# Substitutions in a minibinder against a DUF4148 domain-containing protein

The target is a DUF4148 domain-containing protein.

Target sequence: MKTSLIAAAALALVTSAAMAQTPAAPAAPVTAQSTVQRDVNQQQRIENGLQSGKITTREAGLLERDEAKVDKLQAKDLKDGKLSAGERRELRAAQNQASRDIKTAENNGVNGNPLSASSQRMQADVQRNVNQEKRIENGLQTGALTKREAGRLEAGQAHVDRTEARAAADGHVSAGEQKHVQRAENQQSARIHRAKTHGTTAG

Starting binder sequence: MDVLDELKEEAIKAFEEYKDSPDSAEFGYINLSLFKVLVNSKKKYKEAGDEEMAKKAESNAKLLFEMAKEVNGGIYVKDFEEVLQ

Predicted starting complex, target first:
């Protein structure tokens, strides 16, 4: 009747062997597409935090400031359609810092109210950020967008993220600020659509 | 006017702007985003015991779903259904 001891020993052995024998893998390549995929994931984490209450409206605003910095770096670094080794390093660092800040906000015990007007407005804004980044990533994946075009579109994402950060800075998103954010989102959405359907090929 | 009325107005604006536009794909992205928020808000209002606001969030979500049926022959309806899981 000692099956639990055998199972525990097997689990410990497998866990030990896997961790001890895992070689240091080279870092996965940082590409234009992979940096945009990370943007999608990080915006989704902010959205999930707002919806659960783990991230407050004010914290979401601070996190969107981080996201705006990432987007601005992407726009700068993809201006010529290439990422140098130094540019890959700075994008990785900026995205790693944004990821750490999201994790801190999720786990610091400060909770928001997902039913507040400010939170529901911010949830709508951040969900649109997720969708816009997915559209840019899909465009890179399919070839509908060049790397240079994706860089220009990320400049637009930086503007939207900054607008959201400003709106949420005091923890309250007013109806007027929401209209301003939504206008910026609509303009960016149209720019993404035009870039993806203009007939430009990856190039 | 509460936030649910505001989100509803945003959805109506997007529907009217994009339903007949060459950019009608933008309707799908805008209103799907709002639909996801409304579905979550209904769930949270219900958990909080606010049945009136839960019903309002549900009514708004149903309106957005009906709008999705009217755009491009309902090509976005499956995406809305997936949110409901």
């Amino acid at each position: 009747m000692k099956t639990s001891l055998i199972a525990a020993a097997a689990l410990a052995l497998v866990t030990s062997a896997a961790m001890a024998q895992t070689p240091a893998a080279p870092a996965a390549p940082v590409t234009a597409q992979s940096t945009v995929q990370r943007d999608v994931n990080q915006q989704q984490r902010i959205e999930n935090g707002l919806q659960s209450g783990k991230i407050t409206t004010r914290e979401a605003g601070l996190l969107e400031r981080d996201e705006a910095k990432v987007d601005k770096l992407q726009a700068k670094d993809l201006k010529d359609g290439k990422l140098s080794a130094g540019e890959r390093r700075e994008l990785r660092a900026a995205q790693n810092q944004a990821s750490r800040d999201i994790k801190t906000a999720e786990n610091n015990g400060v909770n928001g109210n997902p039913l507040s007007a400010s939170s529901q407005r911010m949830q709508a804004d951040v969900q649109r950020n997720v969708n816009q980044e997915k559209r840019i990533e899909n465009g890179l994946q399919t070839g509908a967008l060049t790397k240079r075009e994706a860089g220009r579109l990320e400049a637009g994402q930086a503007h939207v993220d900054r607008t959201e950060a400003r709106a949420a800075a005091d923890g309250h998103v007013s109806a007027g600020e929401q209209k301003h954010v939504q206008r910026a989102e609509n303009q960016q959405s149209a720019r993404i659509h035009r870039a993806k359907t203009h007939g430009t090929t990856a190039g | 006017m509460d936030v649910l009325d505001e989100l509803k107005e945003e959805a109506i604006k997007a529907f009217e702007e994009y339903k007949d536009s060459p950019d009608s794909a933008e309707f799908g992205y805008i209103n799907l985003s709002l639909f996801k928020v409304l579905v979550n808000s209904k769930k949270k209002y219900k958990e909080a015991g606010d049945e009136e606001m839960a019903k309002k969030a549900e009514s708004n979500a149903k309106l957005l779903f009906e709008m999705a049926k009217e755009v491009n022959g309902g090509i976005y309806v499956k995406d809305f259904e997936e949110v409901l899981q």

Every structure and binding outcome here is computed rather than measured.

## Step 1: A to E at position 25

Binder residue A25, in helix 2, has no consistent contact with the target. Carrying glutamate here, the design is predicted to be a stronger binder than the starting sequence, and it becomes the reference, the design to which the next substitution is applied.

E25 lies against target R135 and forms salt bridges with it and target K196, while binder Y29 gains packing against target N131. The likely benefit is an acidic side chain long enough to reach basic residues that alanine cannot.

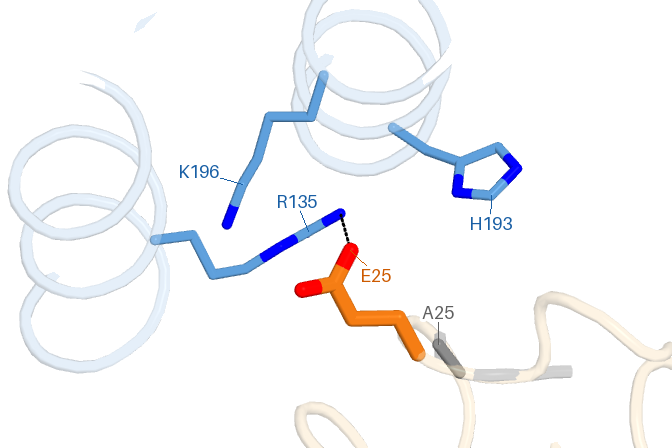
A to E at position 25, with the old side chain in gray, the new one in orange, and target R135, H193 and K196 in blue. Here and below, any dashes link polar atoms that lie close in one sampled model; the description keeps to bonds found in a majority of the models.

## Step 2: Y to T at position 29

Binder Y29, in helix 2, rests against target N131 and R135 and has a backbone hydrogen bond to N131. The predicted outcome of threonine here is a more stable complex, so the substitution is kept.

T29 retains those contacts and adds target Q132, and binder S33 now touches target R128. A compact side chain may fit this polar patch more easily than an aromatic ring.

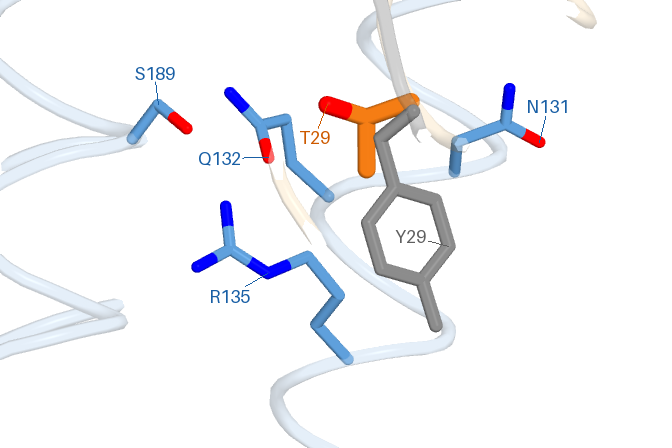
Y to T at position 29, beside target N131, Q132, R135 and S189.

## Step 3: V to L at position 3

Binder V3, in helix 1, sits against target A117 and Q120. Introduced into the reference, leucine produces a large predicted loss in binding, and V3 stays.

The variant cannot be placed reliably on the target, so its contacts are unknown. Both residues are hydrophobic, which suggests a problem of shape: leucine may reach too far for the space available.

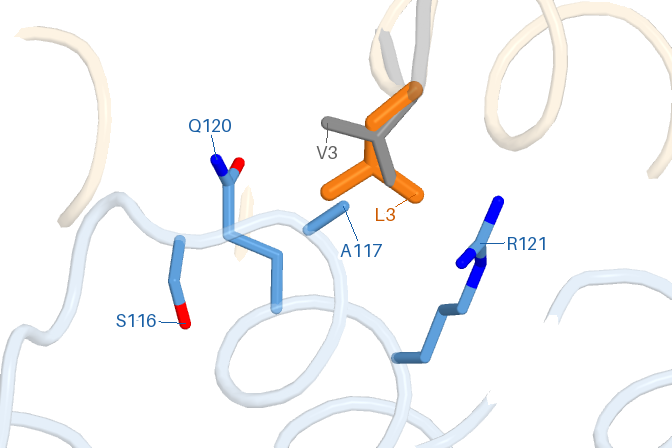
V to L at position 3, overlaid on the reference pose with target S116, A117, Q120 and R121.

## Step 4: K to F at position 44

Binder K44, in helix 2, lies along the target loop residues P114 and L115. The phenylalanine variant is predicted to bind less strongly, and the reference is unchanged.

F44 touches the same loop residues. Binder K36 gains a hydrogen bond to target Q127 and is no longer near the like charge of target K134, but binder E26 and S33 lose contact with target H193 and R128, respectively. The rigid ring may subtly alter how helix 2 is seated.

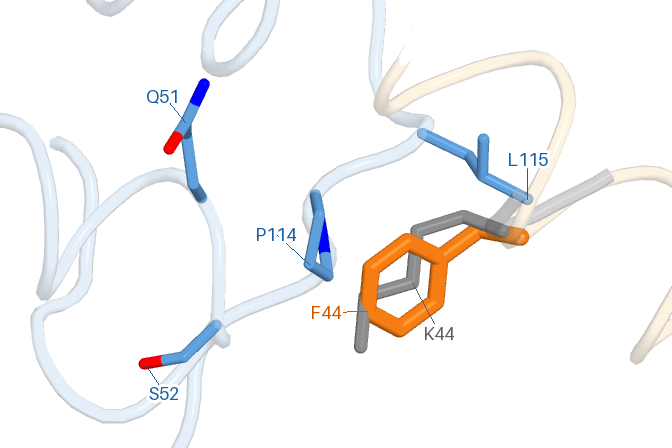
K to F at position 44, with target Q51, S52, P114 and L115.

## Step 5: K to S at position 44

This step shortens the same lysine, which spans target P114 and L115. If the binder is edited to serine here, it is expected to bind far less strongly, so K44 remains.

S44 reaches L115 but not P114, and binder K36 changes as in step 4. A new hydrogen bond from binder D23 to target H193 does not compensate. Length appears to matter, and the phenylalanine result suggests that flexibility or charge does too.

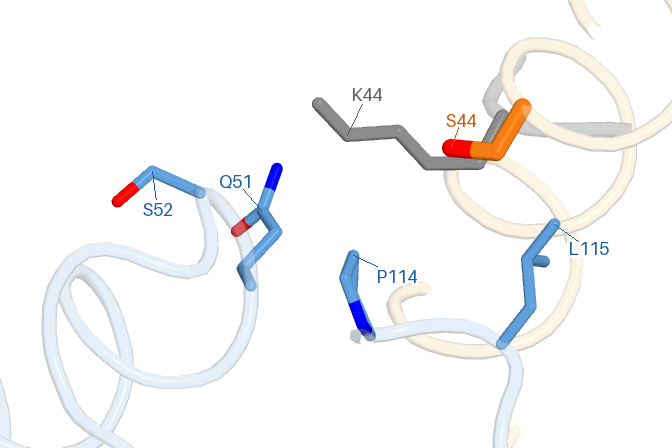
K to S at position 44, with target Q51, S52, P114 and L115.

## Step 6: E to K at position 25

Binder E25 forms salt bridges with target R135 and K196. Carrying lysine instead, the design is modelled as a weaker binder than the reference, which keeps E25.

K25 only grazes R135, the salt bridges disappear, and binder E26 loses contact with target H193. Together with step 1, this points to negative charge, more than length, as the useful property here.

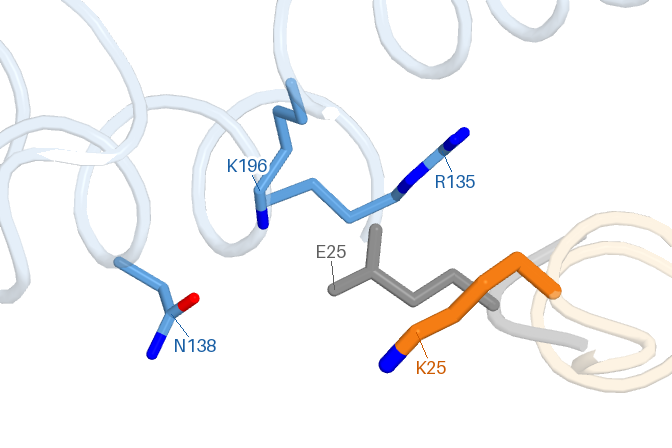
E to K at position 25, near target R135, N138 and K196.

## Step 7: E to M at position 6

Binder E6, in helix 1, makes a salt bridge with target R121. The computed outcome of methionine here is a greatly destabilized complex, and the substitution is dropped.

No dependable bound arrangement emerges. Methionine is similar in length but uncharged, so the pairing with R121 may be an important anchor for helix 1.

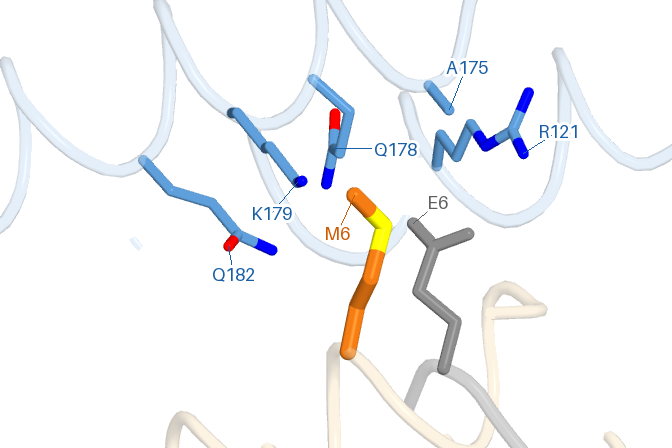
E to M at position 6, with target R121, A175, Q178, K179 and Q182.

## Step 8: T to D at position 29

Binder T29 touches target N131, Q132 and R135, with a backbone hydrogen bond to N131. Introduced into the reference, aspartate produces a predicted gain in binding and is carried forward.

D29 keeps the backbone bond, forms salt bridges with target R128 and R135, and hydrogen bonds to target S189. Aspartate plausibly surpasses both tyrosine and threonine because it is compact and also complements the nearby arginines.

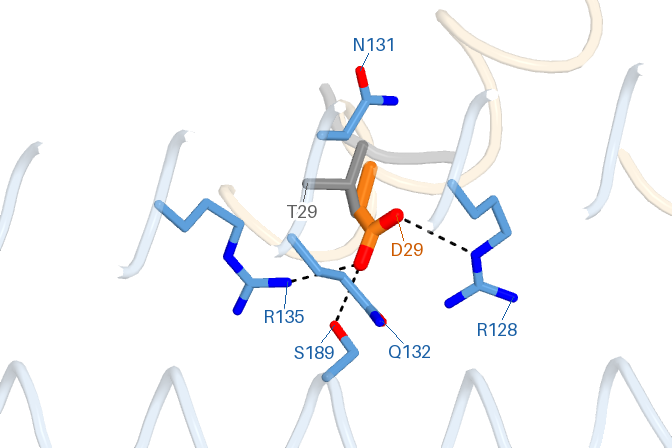
T to D at position 29, among target R128, N131, Q132, R135 and S189.

## Step 9: E to S at position 26

In the current reference, binder E26 in helix 2 leans on target H193 and makes no salt bridge. The serine variant is predicted to bind more strongly and becomes the reference.

S26 hydrogen bonds to target S189, and binder S33 gains a hydrogen bond to the backbone of target A124. With binder E25 and D29 already engaging target R135, another acid here may only crowd like charges together, whereas a small neutral hydroxyl finds a partner.

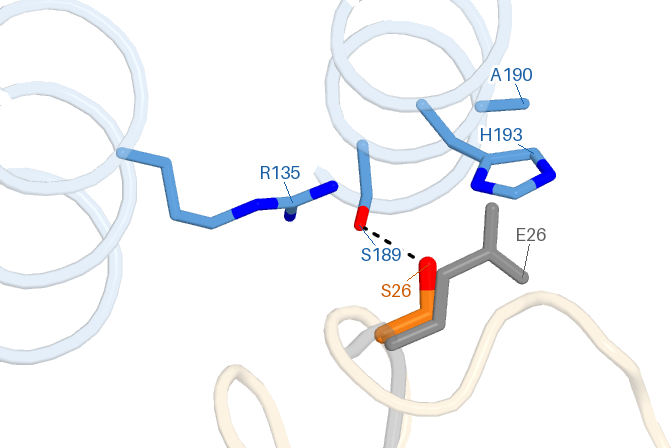
E to S at position 26, with target R135, S189, A190 and H193.

## Step 10: S to A at position 33

Binder S33, in the middle of helix 2, touches target Q127 and hydrogen bonds to the backbone of target A124. If the binder is edited to alanine here, it is expected to bind more strongly, and A33 joins the reference.

A33 keeps the Q127 contact and gives up the hydrogen bond, so the contacts alone do not explain the gain. Alanine favors helices more than serine does and has no hydroxyl to strip of water, and either property could help.

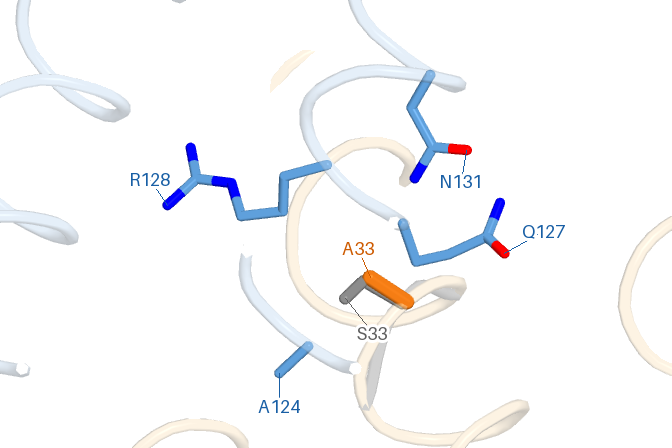
S to A at position 33, beside target A124, Q127, R128 and N131.

## Step 11: V to Q at position 3

Binder V3 still rests on target A117 and Q120. Carrying glutamine here, the design is predicted to be a much weaker binder than the reference, so valine is retained.

Q3 touches A117 and hydrogen bonds to Q120 and the backbone of target L115, but the binder shifts on the target. As with leucine, a longer side chain seems hard to accommodate, and the new hydrogen bonds apparently do not repay the displacement.

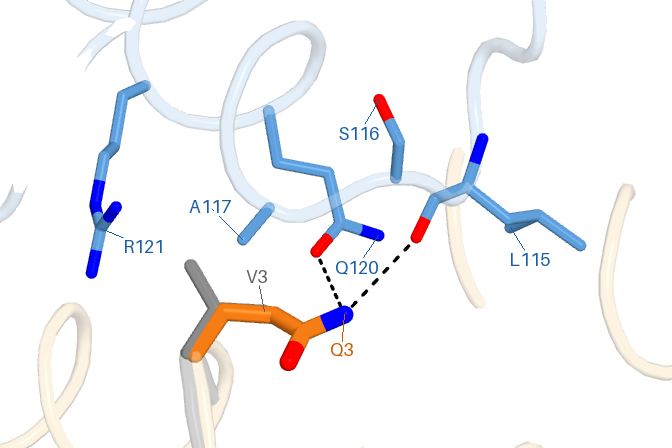
V to Q at position 3, with target L115, S116, A117, Q120 and R121.

## Step 12: I to E at position 30

Binder I30, in helix 2, lies against target R128. The predicted outcome of glutamate here is a less stable complex, and I30 stays.

E30 still touches R128 but forms no salt bridge, and binder D29 loses its hydrogen bond to target S189. Because D29 already pairs with R128, a neighboring acid may disturb that arrangement while sacrificing nonpolar contact with the arginine.

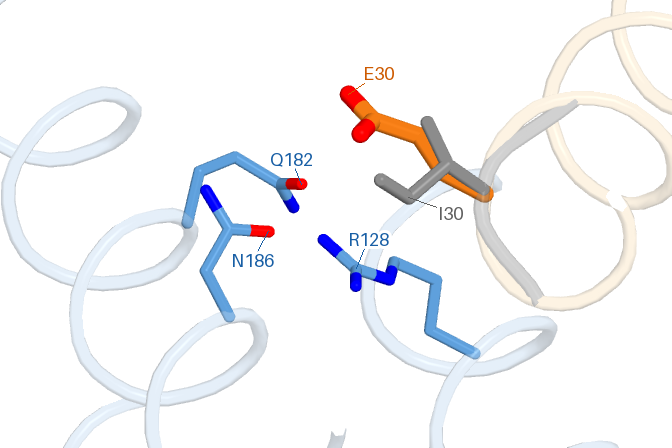
I to E at position 30, near target R128, Q182 and N186.

## Step 13: N to Y at position 40

Binder N40, in helix 2, contacts target Q51 and hydrogen bonds to its backbone. Introduced into the reference, tyrosine produces a large loss in modelled binding and is not kept.

The variant's placement is too uncertain for contacts to be assigned. The ring may be too bulky, and it is unlikely to reproduce the hydrogen bond of the short amide.

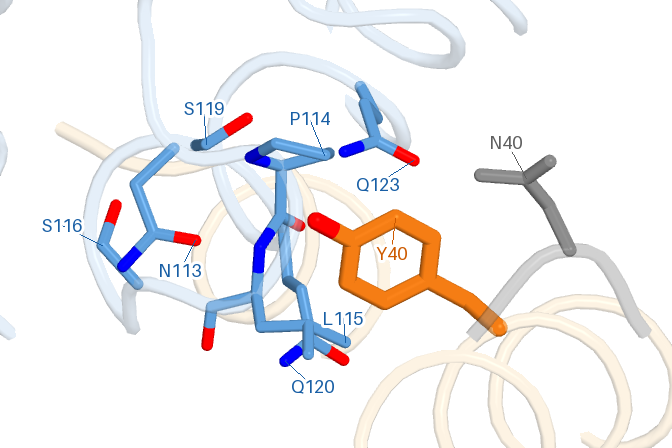
N to Y at position 40, overlaid on the reference pose with target N113, P114, L115, S116, S119, Q120 and Q123.

## Step 14: N to E at position 40

Here an acid replaces the same asparagine, whose partner is target Q51. The glutamate variant is predicted to bind far less strongly, and the reference keeps N40.

Again there is no trustworthy bound structure. Charged glutamate cannot donate a side-chain hydrogen bond to a backbone carbonyl and, like tyrosine, is longer than asparagine. Both results fit a need for a short donor.

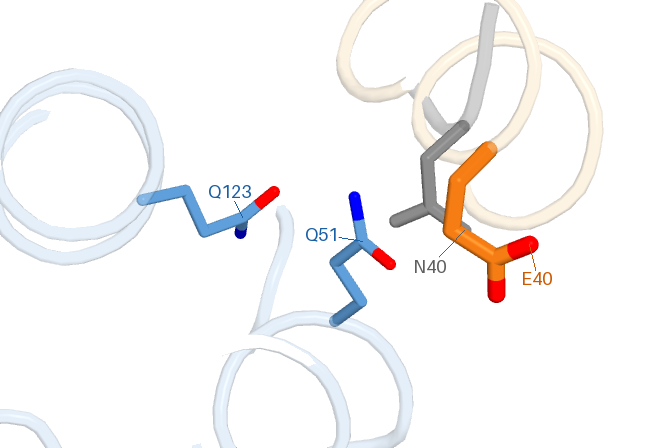
N to E at position 40, overlaid on the reference pose with target Q51 and Q123.

## Step 15: V to Q at position 37

Binder V37, in helix 2, nestles against target Q120, Q123 and A124. If the binder is edited to glutamine here, it is expected to bind much less strongly, so V37 remains.

Q37 still touches Q120 and Q123 and adds a hydrogen bond to Q123, but it loses A124. Binder A33 picks up contact with target R128. The close nonpolar fit of valine appears to be worth more than these additions.

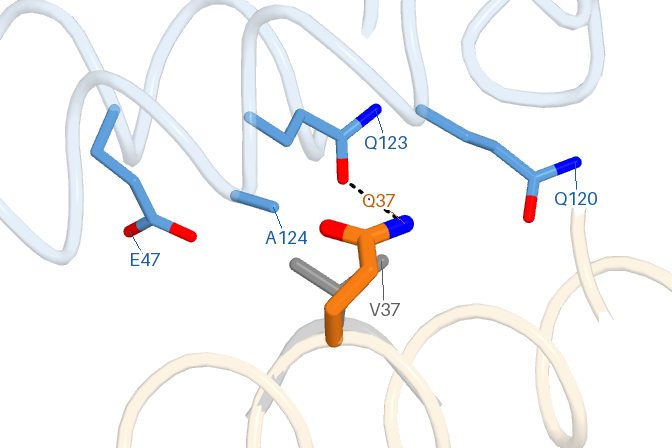
V to Q at position 37, with target E47, Q120, Q123 and A124.

## Step 16: A to K at position 33

Binder A33 sits against target Q127. Carrying lysine here, the design is modelled as a far weaker binder than the reference, and alanine is retained.

The prediction does not settle on a reliable binding mode. A long, positive side chain may be crowded here and repelled by target R128, which fits the better showing of both serine and alanine.

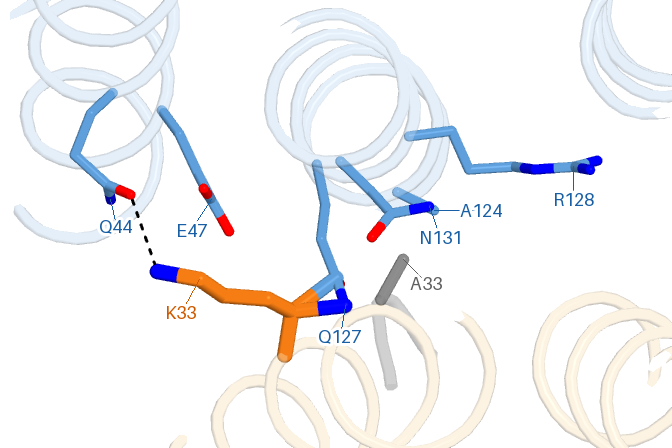
A to K at position 33, with target Q44, E47, A124, Q127, R128 and N131.

## Step 17: Y to A at position 45

Binder Y45, late in helix 2, touches target L115 and hydrogen bonds to target Q120. The computed outcome of alanine here is a complex of about the same stability, and the reference keeps Y45.

A45 still touches L115 but loses the hydrogen bond. Binder K44 gains contact with target S52, and binder M53 with L115, which may offset the missing ring.

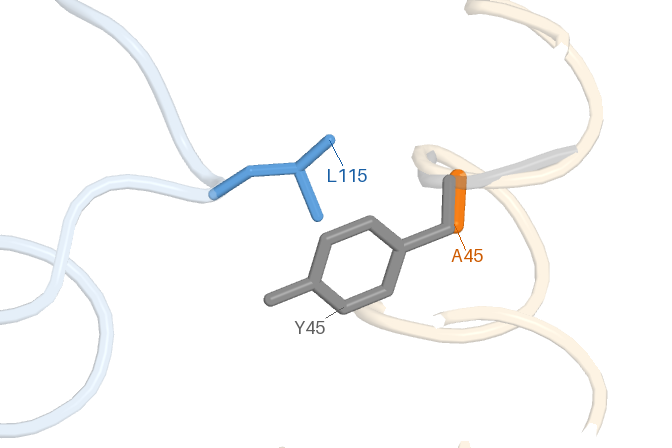
Y to A at position 45 beside target L115, with the reference binder overlaid on the variant's pose.

## The resulting design

The best design overall is the reference established in step 10.

Final binder sequence: MDVLDELKEEAIKAFEEYKDSPDSESFGDINLALFKVLVNSKKKYKEAGDEEMAKKAESNAKLLFEMAKEVNGGIYVKDFEEVLQ

It differs from the start by A to E at position 25, E to S at position 26, Y to D at position 29 (by way of threonine) and S to A at position 33. It is predicted to bind far more strongly than the starting design, and its interface is modelled with confidence.

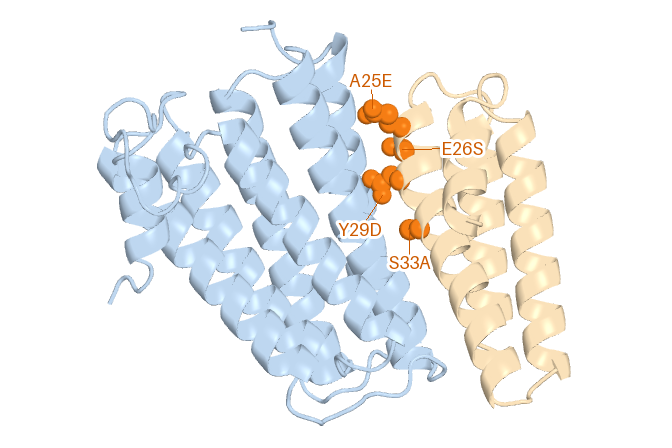
The whole final complex, with the target in pale blue, the binder in pale orange, and side chains that differ from the start as orange spheres.

## What this target wants from a binder

The predictions favor acids placed to meet the target's basic residues: binder E6 with target R121, binder E25 with target R135 and K196, and binder D29 with target R128 and R135. Next to these, neutral residues are preferred, namely a small hydroxyl at binder position 26 for target S189 and a nonpolar side chain at position 30 for target R128.

They also favor compact nonpolar residues at binder positions 3, 33 and 37, facing the target's helical stretch from A117 to Q127. Binder position 40 suits a short amide that bonds to the backbone of target Q51, and position 44 suits a long, flexible lysine along target P114 and L115. Position 45 tolerates alanine.

The changes to avoid, by these predictions, are longer side chains at binder positions 3, 33, 37 and 40, serine or phenylalanine at 44, loss of the acid at 6 or 25, and surplus acids at 26 or 30. An added hydrogen bond is not expected to help if it comes at the cost of a close fit.